Student: Which surface of this bacterial antibiotic acetyltransferase does the nanobody cover?

Tutor: A patch of loops and strands, together with the side of a helix near the C-terminus. The structures and outcomes here are all computed, not measured.

Student: The target sequence is: MLLKEYLKRWMWFKKKVKVMPGTIINGNTTIGFNSYVGYNCIISWSTIGNYVSIANNVNIGHGEHLTNDISTNVFFYKDKSVLTQLPIVIEDDVWIGTGAIILRGLKVGRGAIIGAGAVVTKDVPPYAIVVGVPARILRYRFDSSCILNIEKTSWWNLDVDEANKVIEKLREENIE

The starting nanobody, numbered sequentially along its chain, is: EVQLVESGGGLVQAGGSLRLSCVASGITIGDHLLAWYRQPPGNERDWVATILLSSTYYADSVKGRFTVSRDNAKNTLYLQMNSLEPEDTATYYCWDQADNIWGQGTLVTVSS

The two are predicted to dock like this:
Amino acid sequence: MLLKEYLKRWMWFKKKVKVMPGTIINGNTTIGFNSYVGYNCIISWSTIGNYVSIANNVNIGHGEHLTNDISTNVFFYKDKSVLTQLPIVIEDDVWIGTGAIILRGLKVGRGAIIGAGAVVTKDVPPYAIVVGVPARILRYRFDSSCILNIEKTSWWNLDVDEANKVIEKLREENIE
Amino acid sequence: EVQLVESGGGLVQAGGSLRLSCVASGITIGDHLLAWYRQPPGNERDWVATILLSSTYYADSVKGRFTVSRDNAKNTLYLQMNSLEPEDTATYYCWDQADNIWGQGTLVTVSS
Repeated sequence: MLLKEYLKRWMWFKKKVKVMPGTIINGNTTIGFNSYVGYNCIISWSTIGNYVSIANNVNIGHGEHLTNDISTNVFFYKDKSVLTQLPIVIEDDVWIGTGAIILRGLKVGRGAIIGAGAVVTKDVPPYAIVVGVPARILRYRFDSSCILNIEKTSWWNLDVDEANKVIEKLREENIE
Repeated sequence: EVQLVESGGGLVQAGGSLRLSCVASGITIGDHLLAWYRQPPGNERDWVATILLSSTYYADSVKGRFTVSRDNAKNTLYLQMNSLEPEDTATYYCWDQADNIWGQGTLVTVSS
């Protein structure tokens, strides 16, 4: 086991990040505090926020080849870094269902839900639920006034105890 | 009462640019989740772009070519559309998710 892998696991521990066995975290991927990554995921070149929940067998940011060159083989590319360009952003409080695939260069908005088995080919708006292949917006979790009230608190930047107090207050204000 | 009024549509050659505006009344747009949708002729309404506070999100077909923004002082949402293609031809609508209110739309036609 490489020293870099030990240091990575220590940083996750300090942030209360849980990464389950069989999962590979590549590149300059960062994971925010209180986030969970399930079994057998492959995640590359991603900035992952706080309180993110990633289920099992999720693939994020795998390499992509050019579609507009004569050849699709990287042997002929002048700049091989094209395979890993276009980083991915997974914002806070996102839930990604089992078996989802998220392509490179995308932003998944705060509080969004990615349905199991979905193939995400475009940005996902905050608080949207997307499903299918290719993924489409099924609905939003809340109306915009509720979303705005949630967003003004910035609760995902708080530790669990403080976040819970804020969330309980939001529940009382948004019961319908 | 919330009202959204789109403008800035028209006929443009492929490769051209347009800037759409959506003027809101009855709300302060800086606080709302606002989006642009488009309805191509004979097709369903498709999501284009969303803005929430300082964050922006785009459909793949427009990412890098379109930019959503807003001017809180003018209570106006914008869509800057560059490198237009014939496939961008549609009626463009702004949408306020909170009140589920749509504007009446502005037609954009991109000729080859």

In CDR2, Leu52 rests against the target's Pro126, Tyr127, Ile147 and Glu151. Is the binder improved by L52H?

Tutor: It appears not; predicted binding worsens, and no reliable pose emerges. A polar ring may suit this largely hydrophobic spot poorly.

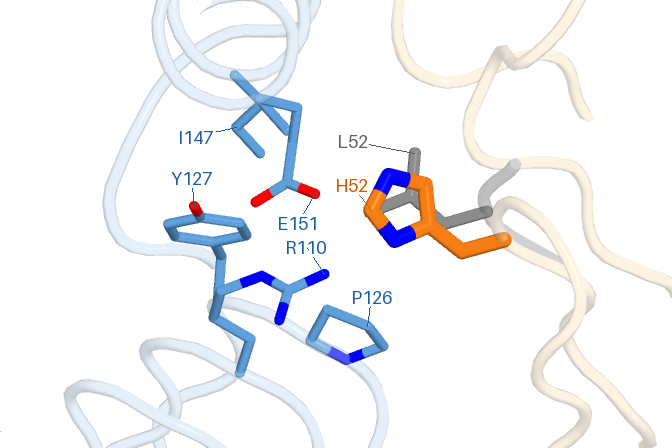
L52H near target Arg110, Pro126, Tyr127, Ile147 and Glu151, with the old side chain gray, the new one orange and target residues blue. These views use one predicted model apiece and draw its polar contacts as dashes; only those that persist from model to model count as bonds in the text.

Student: Ala59 in CDR2 only grazes the target's Lys122. After A59P, is binding expected to be more or less avid?

Tutor: Apparently neither, so alanine stays. Proline packs against Lys122, but the binder's Leu52 loses Glu151, perhaps offsetting that.

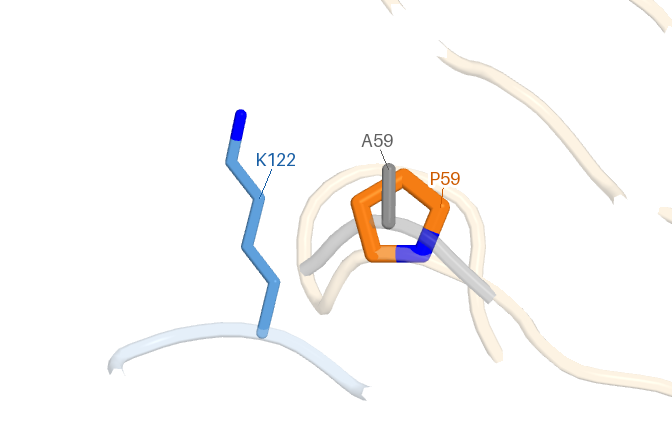
A59P beside target Lys122.

Student: Thr50 in CDR2 leans on the target's Pro125. Supposing we make T50V, which way would binding move?

Tutor: Probably nowhere; the prediction stays flat. Similarly sized valine keeps that contact, suggesting the hydroxyl is dispensable. The binder's Asp46 gains a salt bridge to target Lys122, without evident benefit.

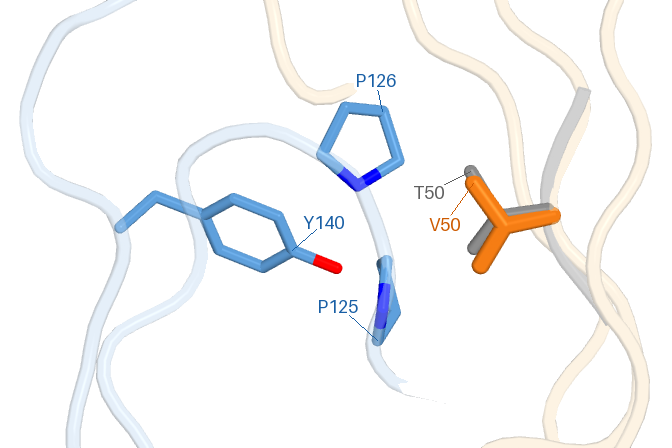
T50V with target Pro125, Pro126 and Tyr140.

Student: If that same threonine against Pro125 underwent T50W, would binding get stronger?

Tutor: No, it is predicted to weaken, with no dependable pose. There is probably room for threonine or valine but not a bulky indole.

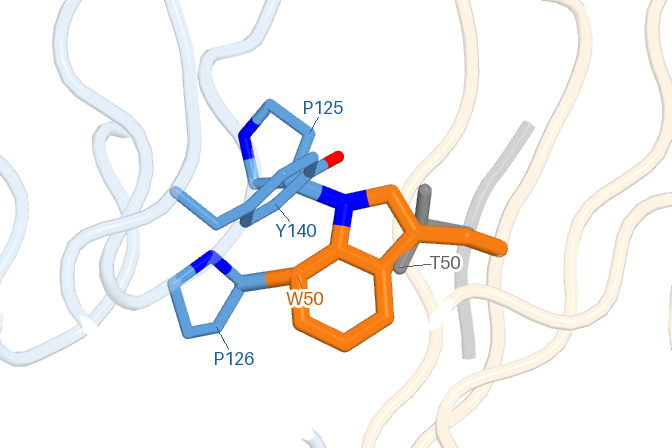
T50W with target Pro125, Pro126 and Tyr140.

Student: Tyr58 in CDR2 hydrogen-bonds through its backbone to the target's Asp123. Does Y58F improve the binder?

Tutor: It appears so, with a large predicted gain, making this the best design so far. The backbone bonds persist and nothing new is touched, so the contacts don't explain why removing the hydroxyl helps.

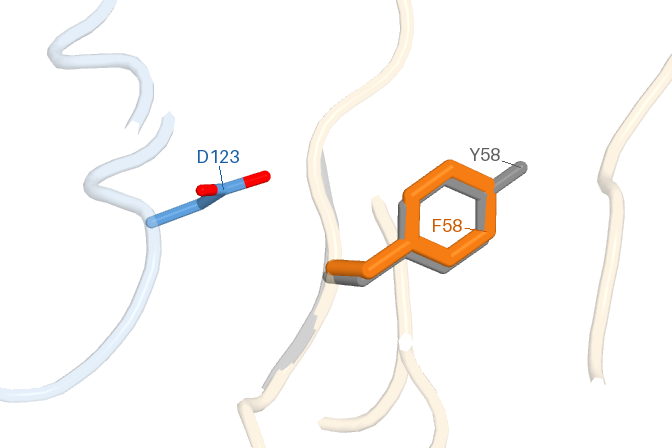
Y58F beside target Asp123.

Student: Next door, Tyr57 hydrogen-bonds to the target's Glu91 and lies against it, Lys107, Gly109, Asp123, Pro125 and Pro126. With Phe58 kept, does Y57W bind more or less avidly?

Tutor: Far less avidly, the prediction suggests, and no convincing pose remains. Tryptophan lacks the hydroxyl and is probably too broad for this closely surrounded site.

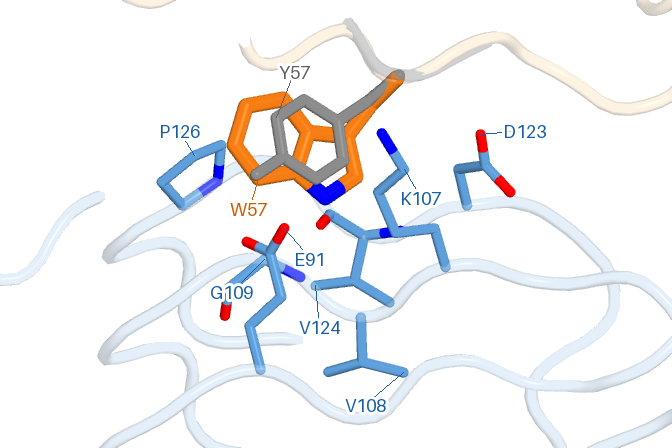
Y57W overlaid on the earlier pose, with target Glu91, Lys107, Val108, Gly109, Asp123, Val124 and Pro126.

Student: Back to Leu52, against Pro126, Tyr127, Ile147 and Glu151. If the best design so far acquires L52F, where does binding go?

Tutor: Sharply downward, by prediction. Phenylalanine loses Tyr127 but keeps the other three. The binder's Leu53 also leaves Glu151, while its His32 reaches target Leu148. Hydrophobicity alone seems insufficient here.

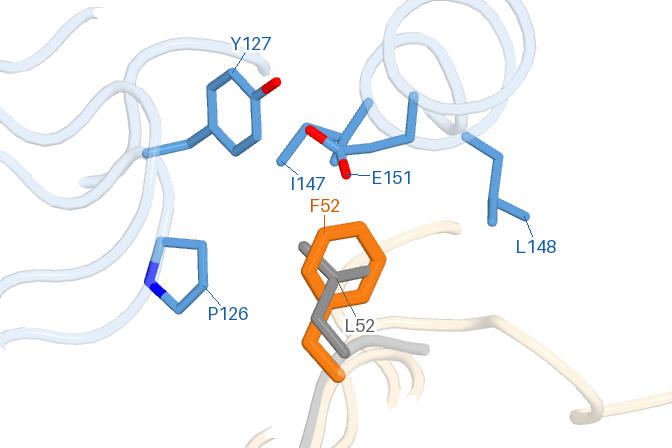
L52F among target Pro126, Tyr127, Ile147, Leu148 and Glu151.

Student: In CDR3, Gln97 hydrogen-bonds to the backbone of the target's Phe142. Would carrying Q97N strengthen binding?

Tutor: Yes, it is predicted to, and this variant becomes the best design so far. Asparagine keeps that bond and adds packing against Asp143. The binder's His32 and Leu33 gain contacts with target Ser144, though its Ala98 loses Ser145. The shorter amide may let the loops settle closer to the start of the helix.

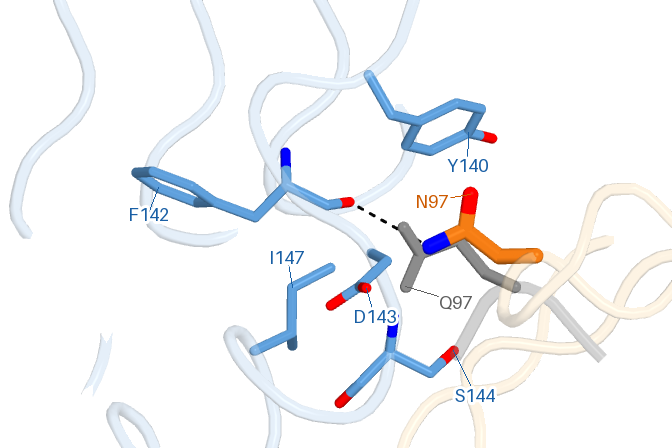
Q97N with target Tyr140, Phe142, Asp143, Ser144 and Ile147.

Student: Thr28 in CDR1 has no consistent contact with the target. Building on Phe58 and Asn97, is T28D an improvement?

Tutor: It appears not; predicted binding is about the same. Aspartate finds no steady partner either, so its charge probably has little to act on.

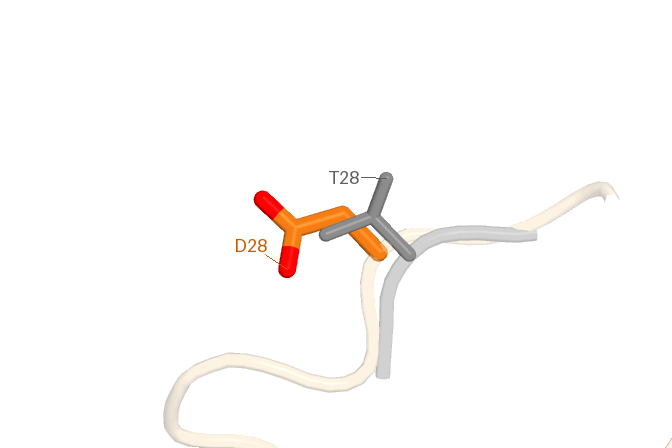
T28D, with no target residue close enough to draw.

Student: Ala59 still just brushes the target's Lys122. After A59T, is binding more or less avid?

Tutor: More avid, according to the prediction, so Thr59 joins the best design so far. It too only brushes Lys122, leaving the gain unexplained by contacts, especially as proline touched more without helping.

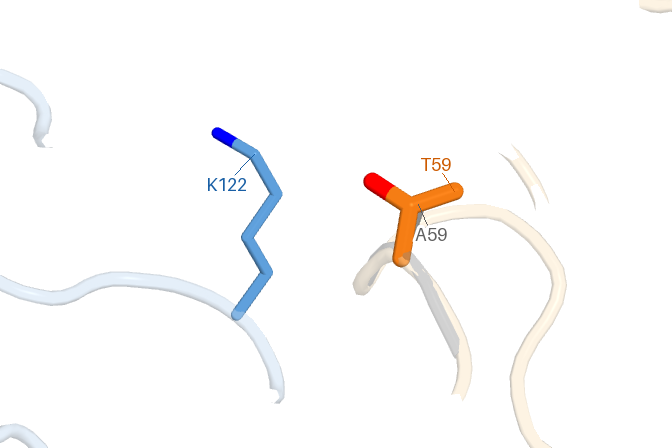
A59T beside target Lys122.

Student: Tyr57 still bonds to Glu91 and nestles among the same target residues. Which direction would Y57G take binding?

Tutor: Steeply downward in the prediction, with no trustworthy pose. Glycine removes both ring and hydroxyl. Together with the tryptophan variant, this suggests the site needs filling, and with tyrosine's particular shape and chemistry.

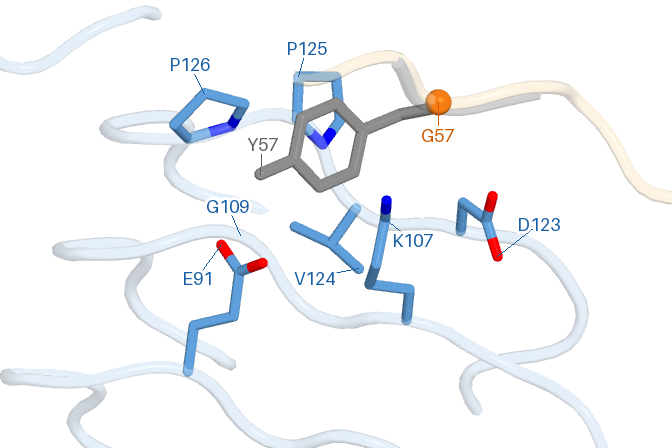
Y57G overlaid on the earlier pose, with target Glu91, Lys107, Gly109, Asp123, Val124, Pro125 and Pro126.

Student: Leu33 in CDR1 presses on the target's Tyr140, and its backbone hydrogen-bonds to Ser144. With L33K, would binding get stronger?

Tutor: No, it is expected to weaken greatly, and the pose becomes uncertain. Lysine probably brings a charge into a nonpolar contact, where shedding its water is costly.

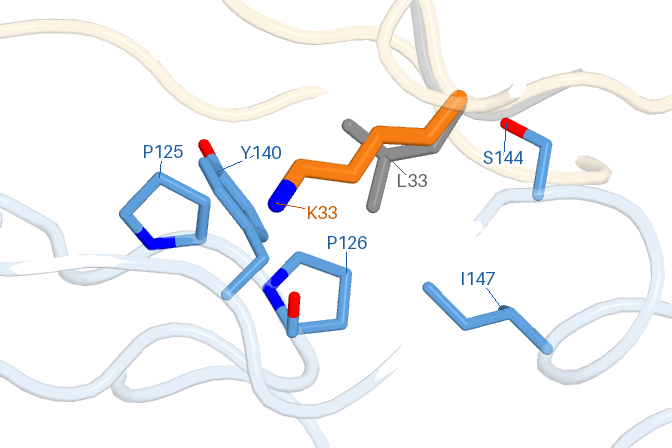
L33K overlaid on the earlier pose, with target Pro125, Pro126, Tyr140, Ser144 and Ile147.

Student: Thr56 in CDR2 makes a backbone hydrogen bond to the target's Lys107. Is the binder improved by T56S?

Tutor: It appears not; predicted binding holds level, so threonine stays. Serine keeps the bond, as one would expect of a backbone interaction. The binder's Lys63 adds packing against target Asp123, to no clear effect.

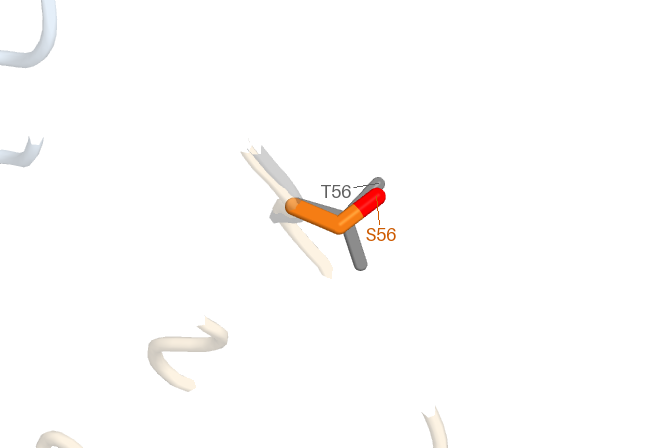
T56S, with no target residue close enough to draw.

Student: Leu52 retains Pro126, Tyr127, Ile147 and Glu151 as partners. After L52Y, is binding more or less avid?

Tutor: Much less avid, the prediction indicates. Like phenylalanine, tyrosine loses Tyr127. The binder's Leu53 loses Glu151 and its Tyr57 stops packing on Glu91. New contacts, from binder Asp46 to target Arg136 and binder Ala98 to target Ser144, don't compensate. The ring may shift CDR2.

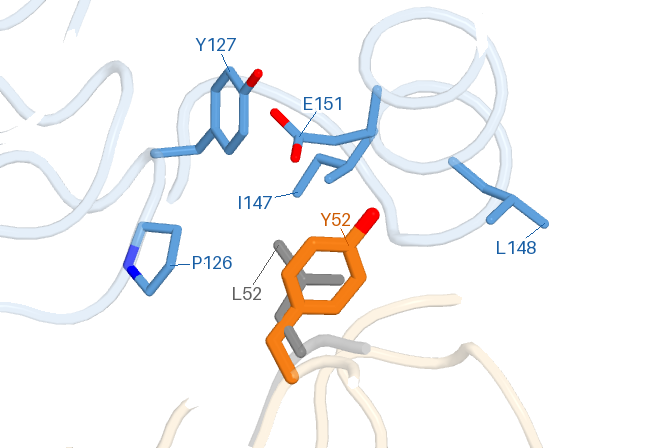
L52Y among target Pro126, Tyr127, Ile147, Leu148 and Glu151.

Student: Suppose that leucine, with those same partners, is swapped for its isomer in L52I. Which way would binding move?

Tutor: Downward, and by a large predicted margin. Isoleucine holds Pro126 and Ile147 but loses Tyr127 and Glu151, and the binder's Asn97 switches its bond from the backbone of target Phe142 to that of Ser144. Since even an equally sized side chain does poorly, the site probably depends on leucine's shape, which branches farther from the backbone.

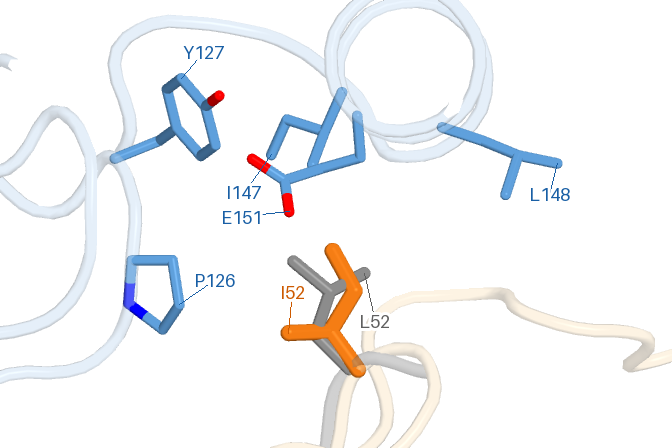
L52I among target Pro126, Tyr127, Ile147, Leu148 and Glu151.

Student: Asp31 in CDR1 lies against Leu148 on the target's helix. If the binder carried D31T, would binding strengthen?

Tutor: No, it is predicted to weaken instead. Threonine scarcely reaches Leu148, so its branched side chain may sit less well against the helix.

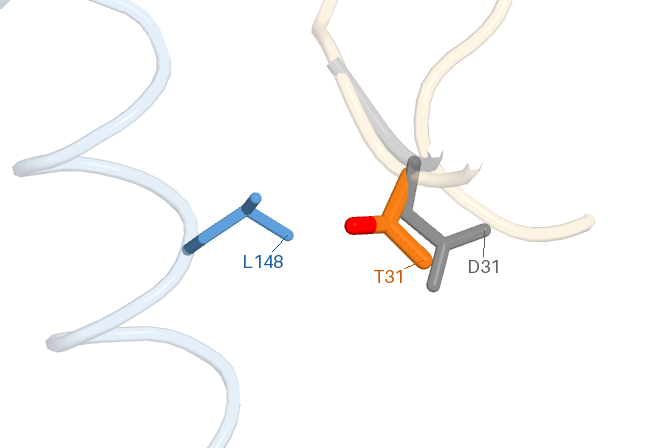
D31T beside target Leu148.

Student: Which design is best overall?

Tutor: The one carrying Y58F, A59T and Q97N. It has a confidently modelled interface and is predicted to bind far better than the start.

Its sequence is: EVQLVESGGGLVQAGGSLRLSCVASGITIGDHLLAWYRQPPGNERDWVATILLSSTYFTDSVKGRFTVSRDNAKNTLYLQMNSLEPEDTATYYCWDNADNIWGQGTLVTVSS

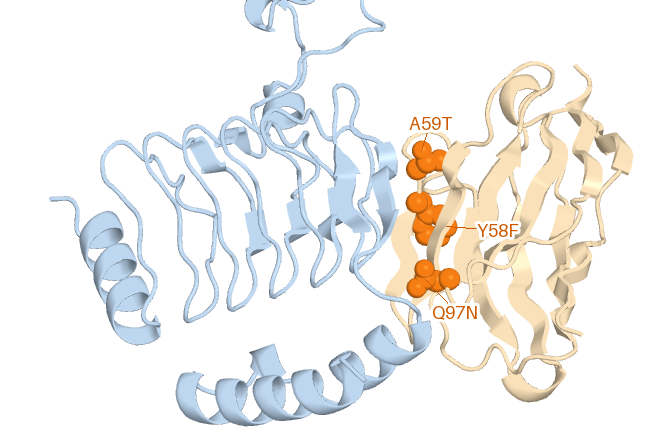
The final complex, target pale blue and binder pale orange, with side chains that differ from the start as orange spheres.

Student: So what does this target want from a binder?

Tutor: The predictions favor close-fitting side chains around its Pro125 and Pro126: the binder's Tyr57, bonded to Glu91, Leu52, reaching Tyr127 and the helix, and a small threonine or valine at 50. Toward the target's Tyr140 and the helix, they favor the binder's Leu33, Asp31 and the short amide of Asn97. Phenylalanine is preferred at 58 and threonine at 59, for reasons the contacts don't reveal.

The binder's Trp47, Lys63 and Trp95 also meet the target, at Pro125, Asp123 and Tyr140 respectively, but are untested. Positions 28 and 56 tolerate the changes tried. The predictions argue against rings or isoleucine at 52, tryptophan at 50 or 57, glycine at 57, lysine at 33 and threonine at 31.